The target is a TetR family transcriptional regulator C-terminal domain-containing protein from Streptomyces.

Target sequence: MNGSEASIGCLQTSTATVPARMVASRQALLTFAMDFAAEQTTRRISRSLEELGDPPHPRDVLRLTLTEMLPLHADARATSRMNAAYVVEALHDEKVFARTRDAMAQGRLQIEQLIRQAIVDGHIDSTRDPATETNLLLALTGFATLIELNVIDPRDALKAVDQHLDRLFG

Starting nanobody binder, numbered sequentially: QVQLVESGGGLVQAGGSLRLSCVVSGSVFKINGMGWYRQAPGKQRELVAAIFVGGNTNYVDSVKGRFTISKDNAKKTVYLQMNSLKPEDTADYFCNLSPLLPFGPSVWGQGTQVTVSS

Predicted starting complex, target first:
């Protein structure tokens, strides 16, 4: 037996048909995998930022964060696919839902505060609404699905991210 | 793996001062928000102070003007300077690393006890 191939296929099709005991084990495995992937993503971003100024420019922080949430290289693609599975699990488990919502709310707060500070520092026009701009940036992570399904070229997604950031910081 | 180690707690008389330290191991320090939380016996854990990725700070009203959060990027350390301590500040104090990424792990330290005697 080559490592639970039947179990993996079964768990990937529907959580509604999975026995309660398997759902708990599957959820624990998915949570561990997501935490590991997020940690690896954070390490890649941190290394890139160490090559920049201190403090790094907020445009660079946002660009690195957004592009690492898109499936633009092998490690980011694996993370993107795991994120999709975890979101589906969150819709069916209250603990996974609460954990996911809390993590996303914290990430959104961090981005909003970065934009607010960029406005104070004169990098972003003070007429911009920080909450709206934050939501628009997060919406760009929706490119992940379009890239994975080959609806858009990854280079076009990057171009859109860069054009948006230029408009925001321009 | 990222670990947070708090220190600097102890017993202090009301009106006194303490400085808490939180050393972060790993390379994630620059891109994450940092915070101090506290939990008194029988109470829920509450945010005390936060420092965000952009450097801006926020405080719960009960500590404004008395507590200061700061960070030293070279030492990968976050500080909480606590002045004019009151008995109601008695709690376990926890350092928290809040990810910029939506799905990253929130990391907590083991905590350090602060006891403020009358």
């Amino acid at each position: 037996m080559n490592g639970s191939e039947a179990s993996i296929g079964c768990l990937q099709t529907s959580t509604a048909t999975v026995p309660a005991r398997m759902v708990a084990s599957r959820q624990a495995l998915l949570t561990f995998a997501m935490d590991f992937a997020a940690e690896q993503t954070t390490r890649r971003i941190s290394r890139s930022l160490e090559e920049l100024g201190d403090p790094p420019h907020p445009r660079d922080v946002l660009r690195l964060t957004l592009t690492e949430m898109l499936p633009l290289h092998a490690d980011a693609r694996a993370t993107s696919r795991m994120n999709a599975a975890y979101v589906v699990e969150a819709l069916h488990d209250e603990k996974v839902f609460a954990r996911t919502r809390d993590a996303m709310a914290q990430g959104r707060l961090q981005i909003e505060q970065l934009i607010r500070q960029a406005i104070v520092d004169g990098h972003i026009d003070s007429t911009r609404d920080p909450a709206t701009e934050t939501n628009l940036l997060l919406a760009l992570t929706g490119f992940a699905t379009l890239i994975e399904l080959n609806v858009i070229d990854p280079r076009d997604a990057l171009k859109a991210v860069d054009q948006h950031l230029d408009r925001l910081f321009g | 793996q990222v670990q947070l180690v708090e220190s600097g707690g102890g017993l202090v008389q009301a009106g006194g001062s303490l400085r808490l330290s939180c050393v972060v191991s790993g390379s994630v320090f620059k891109i994450n928000g940092m915070g101090w939380y506290r939990q008194a016996p029988g109470k829920q854990r509450e945010l005390v102070a936060a420092i965000f990725v952009g450097g801006n700070t926020n405080y719960v009203d009960s500590v404004k003007g008395r507590f200061t959060i700061s960070k030293d990027n070279a030492k990968k350390t976050v500080y909480l300077q606590m002045n004019s301590l009151k008995p109601e500040d008695t709690a376990d104090y926890f350092c928290n690393l809040s990810p910029l990424l939506p799905f990253g792990p929130s990391v907590w330290g083991q905590g350090t006890q602060v006891t403020v005697s009358s």

All structures and outcomes here come from computational prediction, and real binding may differ.

The first design combines Val53 to Ile, Asn58 to Glu, Ser98 to Gly and Gly104 to Gln, and performs much like the starting baseline, which is kept. Gln104 in CDR3 packs against target Ala38 and hydrogen-bonds to its backbone, and Ile53 in CDR2 settles against target Gln110. Glu58 only grazes the target, Gly98 gives up faint contacts, and binder Ile31 leaves target Thr42, so gains and losses may cancel.

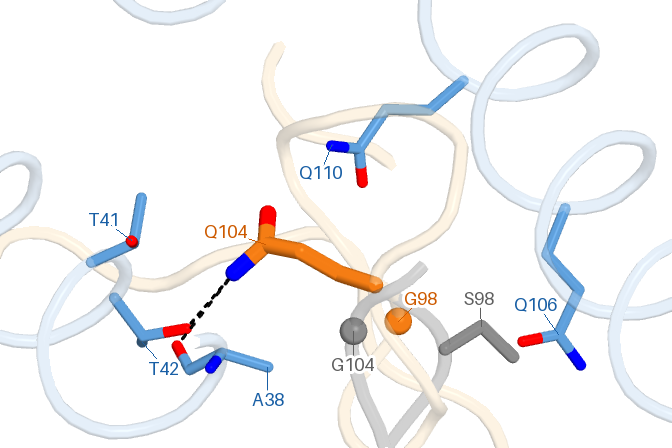
Gly104 to Gln and Ser98 to Gly near target Ala38, Gln106 and Gln110, with old side chains gray, new ones orange and target residues blue. In every panel, a dashed line is a polar contact in that particular model; a bond that most other predictions lack is treated as absent in the text.

With Asn56 to Leu in CDR2, the modelled interface deteriorates. The asparagine hydrogen-bonds to target Gln113 and rests on Gln117. Leucine has no polar side-chain group, and lies against target Pro58 and Leu114 in a shifted pose that separates binder Ile31 from target Leu49.

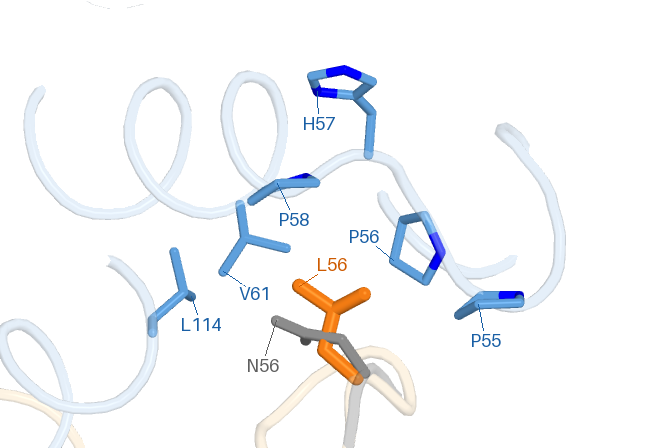
Asn56 to Leu near target Pro58 and Leu114, with the old binder overlaid on the new pose.

Gly33 to Ala in CDR1 makes no appreciable difference in silico and is not retained. The alanine fits against target Gln110, which gains hydrogen bonds to the binder backbone at positions 33, 98 and 99. Why these bring no benefit is unclear.

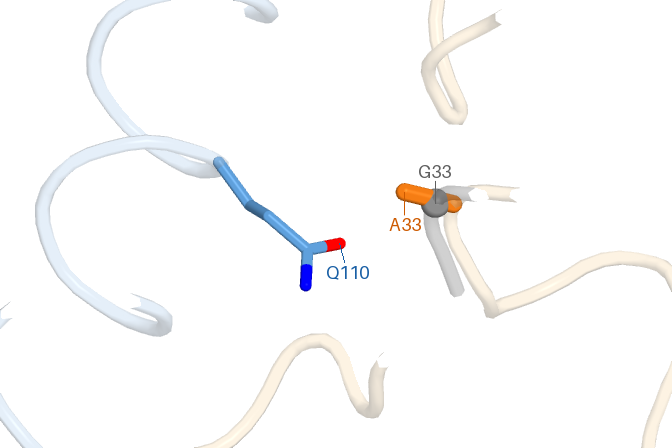
Gly33 to Ala beside target Gln110.

Pairing Ser27 to Gly with Phe52 to Met, the next design underperforms badly and cannot be placed reliably. Ser27 only brushes target Arg43 and Ser46, whereas the Phe52 ring covers target Leu109, Gln110 and Gln113. Losing that rigid surface is the likelier cause, although neither mutation is tested alone.

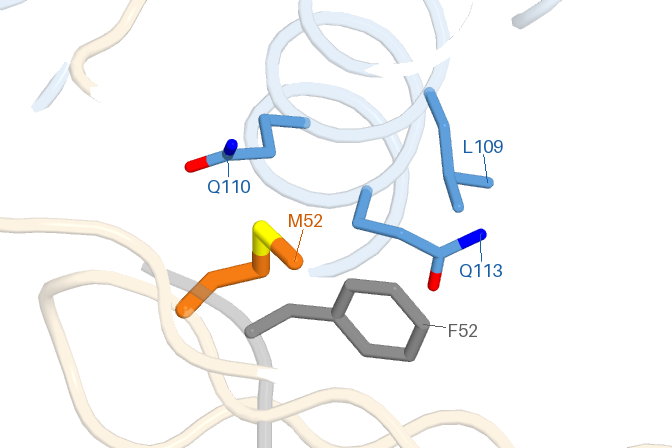
Phe52 to Met with target Leu109, Gln110 and Gln113.

Gly33 to Leu underperforms in silico, leaving the binder's placement uncertain. Since glycine and alanine both fit, the space beside target Gln110 probably admits only a small residue.

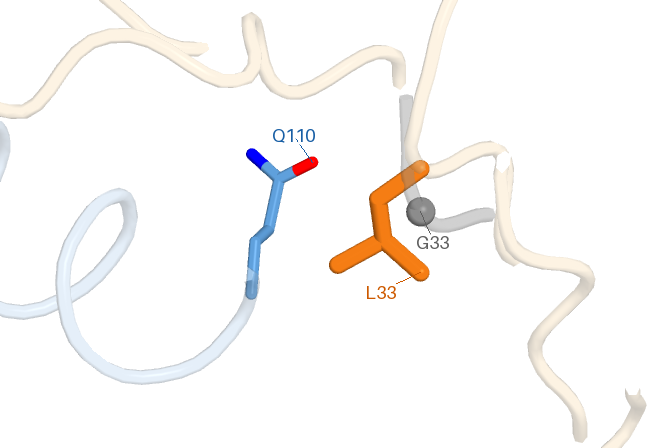
Gly33 to Leu beside target Gln110.

Leu100 to Ile in CDR3 improves the modelled interface and becomes the baseline. The leucine lies on target Thr65, while the isoleucine meets target Gln110 and Ile111. Both are hydrophobic and equal in size, so branching nearer the backbone may simply suit this helix better. Elsewhere, binder Gln1 and Pro105 reach target Glu39 and Asp35, and binder Ile31 loses target Thr42.

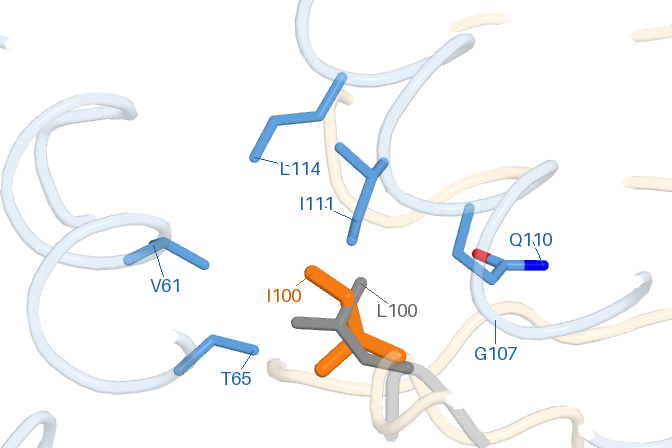
Leu100 to Ile among target Thr65, Gln110 and Ile111.

Asn56 to Leu together with Gly104 to Met outperforms that baseline in silico, and both are carried forward. Met104 packs against target Ala38 and Thr41, where glycine offered almost nothing. Leu56 trades the hydrogen bonds to target Gln113 for packing along Gln113, Arg116 and Gln117, while the binder gains hydrogen bonds from Lys30 to the target Leu49 backbone and from the Val53 backbone to target Gln110. The earlier result with Leu56 points towards the methionine, but the background has also changed.

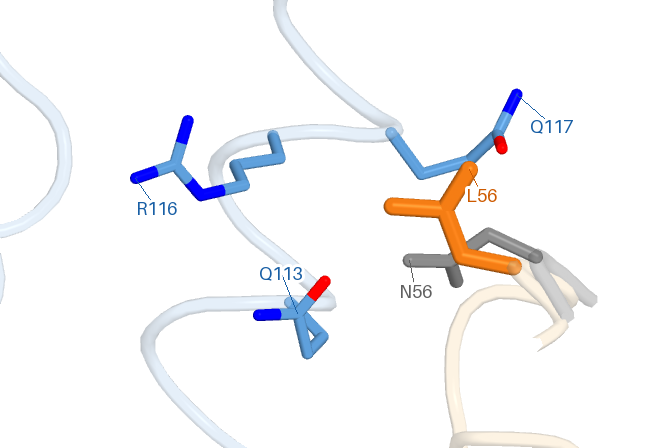
Asn56 to Leu with target Gln113, Arg116 and Gln117.

The modelled interface deteriorates sharply with Ile100 to Asn, and no dependable pose emerges. A polar amide is presumably a poor substitute for the hydrocarbon that leucine or isoleucine supplies near target Thr65 and Ile111.

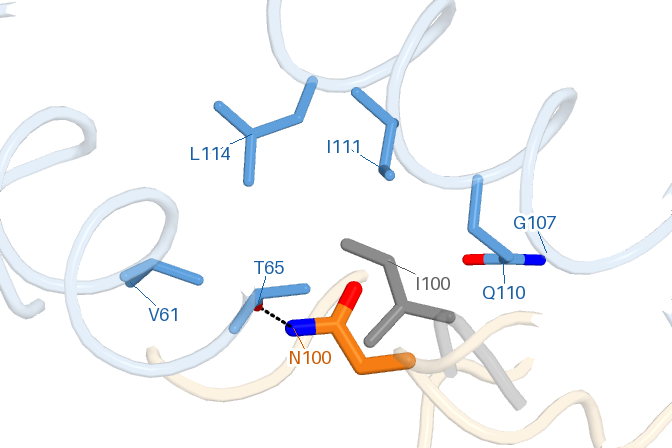
Ile100 to Asn among target Thr65, Gln110 and Ile111.

A design carrying Ser27 to Tyr, Pro99 to Leu, Phe103 to Asn and Pro105 to Ile underperforms by a wide margin. Tyr27 exchanges a hydrogen bond to target Ser46 for packing on Arg43, and Leu99 and Ile105 reach target Thr41 and Ala38, among others. Asn103 hardly engages the pocket that phenylalanine filled between target Met34, Asn83, Val87, Thr100 and Met104. The pose moves, perhaps because losing two prolines loosens CDR3, but no single mutation can be blamed.

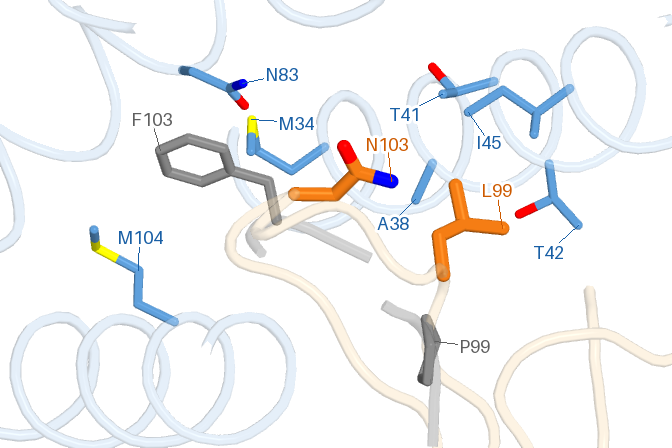
Phe103 to Asn and Pro99 to Leu with target Met34, Thr41, Thr42, Asn83 and Met104.

Ile31 to Asp in CDR1 also causes a large deterioration of the modelled interface. Isoleucine packs against target Leu49, whereas aspartate merely skims target Thr42 and Ser46. The pose shifts and binder Lys30 and Val53 lose their hydrogen bonds, suggesting that a hydrophobic residue here steadies the whole binder.

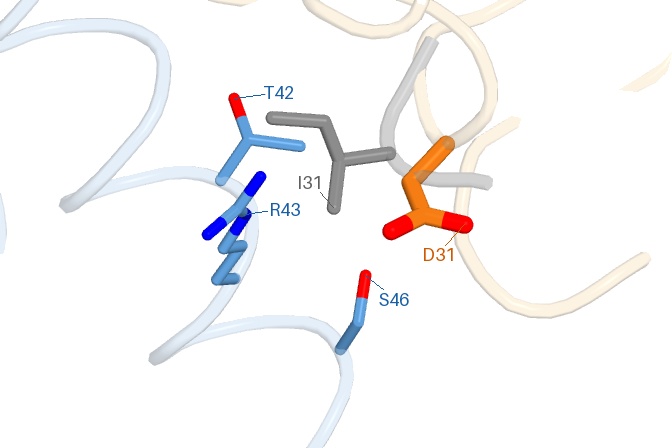
Ile31 to Asp near target Thr42 and Ser46, with the old binder overlaid on the new pose.

With Ile31 to Leu, Asn32 to Asp, Leu56 to Asn and Asn58 to Glu, the modelled interface improves, giving a new baseline. Leu31 keeps target Leu49 and extends to Val61 and Leu64, a nonpolar patch well matched to its side chain. The restored Asn56 and the new Glu58 both hydrogen-bond to target Gln113, while position 32 remains out of steady contact. Binder Val28 also gains target Ile45. Credit cannot be divided among the mutations.

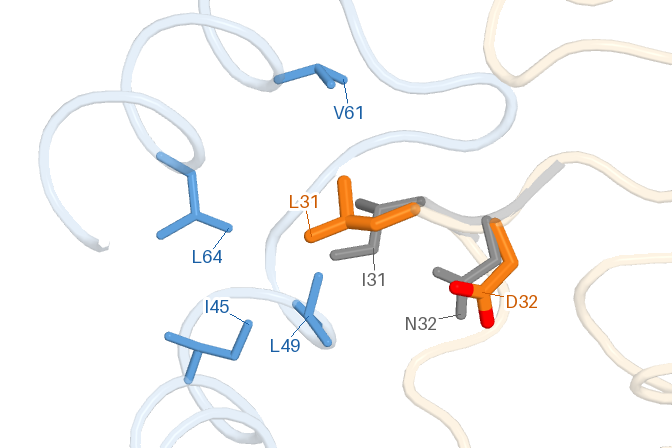
Ile31 to Leu and Asn32 to Asp with target Ile45, Leu49, Val61 and Leu64.

Phe52 to Leu with Met104 to Ile heavily underperforms in silico. Leu52 retains target Gln113 but no longer reaches Leu109, while Ile104 keeps target Ala38 and adds Thr41. The contacts again implicate the missing aromatic ring, though the branched isoleucine could contribute.

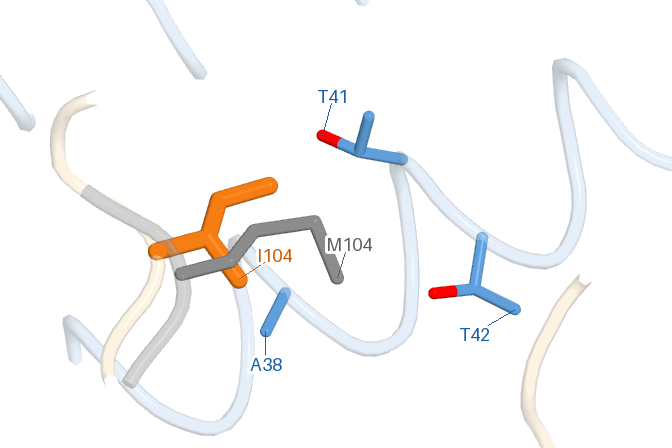
Met104 to Ile with target Ala38, Thr41 and Thr42.

Under Gly54 to Arg in CDR2, the modelled interface deteriorates. Glycine scarcely meets target Leu114 and Gln117. Arginine packs against both and against target Pro55 and Pro58, hydrogen-bonds to the target Pro56 backbone and forms a salt bridge with target Asp121. However, binder Asn56 loses its bond to the target Gln113 backbone, so the larger residue may strain the loop.

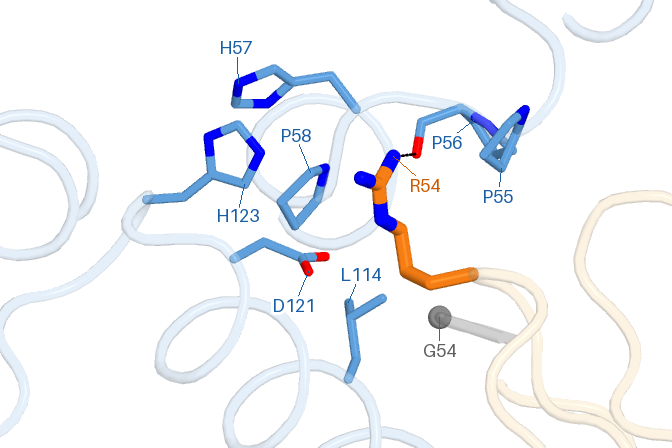
Gly54 to Arg with target Pro55, Pro56, Pro58, Leu114 and Asp121.

Ser98 to Gly on its own underperforms markedly. In this baseline the serine packs against and hydrogen-bonds to target Gln106. Without it the pose shifts, binder Tyr37 and Asn96 take over that glutamine, and binder Val28 leaves target Ile45 and Leu49. The mutation may have been tolerated in the first design because the serine was then only loosely engaged.

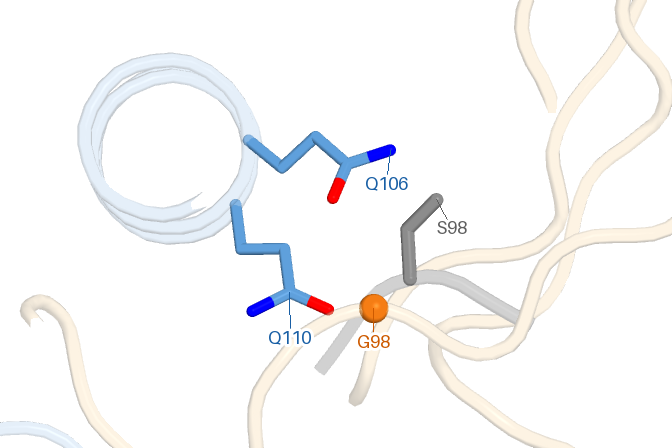
Ser98 to Gly with target Gln106 and Gln110.

Combining Val53 to Ile and Glu58 to Lys makes the modelled interface deteriorate severely. Ile53 loses the valine's packing on target Val61 and its backbone bond to target Gln110, Lys58 abandons target Gln113, and binder Val28 and Leu31 shed hydrophobic contacts. Isoleucine, tolerated in the first design, may be too bulky for this arrangement, but its effect is not separable from the charge reversal.

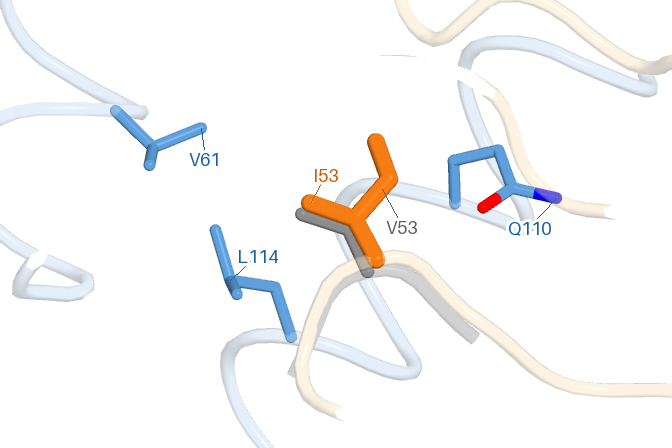
Val53 to Ile with target Val61, Gln110 and Leu114.

Phe103 to Gly leaves performance in silico essentially level and is not adopted. The ring's packing against target Met69, Asn83, Val87 and Met104 disappears, as does the bond from binder Glu58 to target Gln113. In possible compensation, the glycine backbone hydrogen-bonds to that of target Ala103, and binder Pro102 packs against target Gly107 and Ile111.

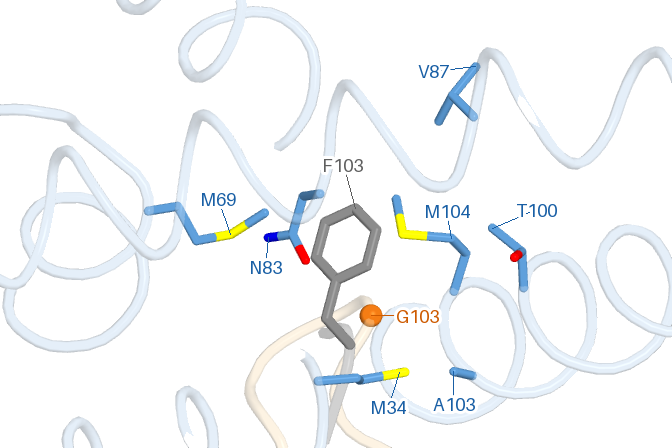
Phe103 to Gly with target Met69, Asn83, Val87, Ala103 and Met104.

For Met104 to Asn, the modelled interface is about as good as before, and the baseline stands. Either side chain packs against target Ala38, so this contact seems not to require a hydrophobic residue. Binder Glu58 again loses its hydrogen bond without evident cost.

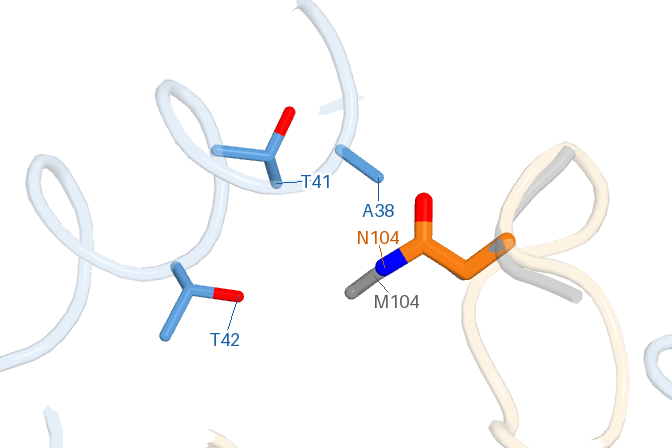
Met104 to Asn with target Ala38, Thr41 and Thr42.

The best design overall carries Ile31 to Leu, Asn32 to Asp, Asn58 to Glu, Leu100 to Ile and Gly104 to Met. It far outperforms the starting nanobody in silico, and its interface is predicted with confidence.

Its sequence is: QVQLVESGGGLVQAGGSLRLSCVVSGSVFKLDGMGWYRQAPGKQRELVAAIFVGGNTEYVDSVKGRFTISKDNAKKTVYLQMNSLKPEDTADYFCNLSPILPFMPSVWGQGTQVTVSS

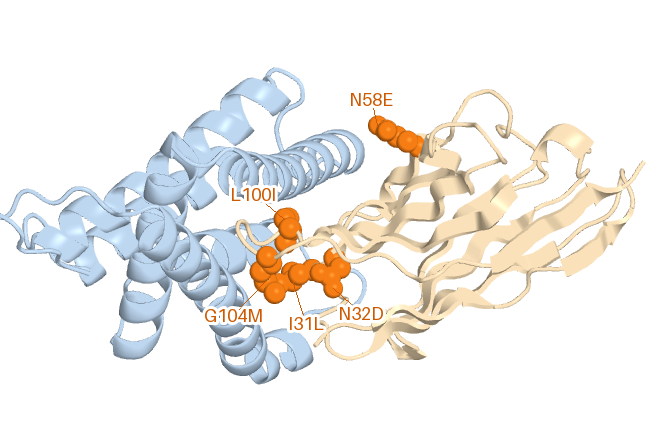
The final complex, with the target pale blue, the binder pale orange and side chains that differ from the start shown as orange spheres.

Against this target, the predictions favor hydrophobic anchors in CDR1 and CDR3: binder Leu31 and Val28 around target Leu49, and binder Ile100 against target Ile111, with binder Leu101 and Pro102 covering target Thr65 and Met69. In CDR2 they appear to favor aromatic Phe52 over target Leu109 and compact Val53 beside target Val61. The target's glutamines suit polar partners, binder Ser98 for Gln106 and Asn56 for Gln113, although leucine at 56 is accommodated in one background. Binder positions 103 and 104 are more forgiving than their contacts suggest. The substitutions to avoid are polar or charged residues at binder positions 31 and 100, bulky ones at 33 and 54, and glycine at 98 once the serine engages the target.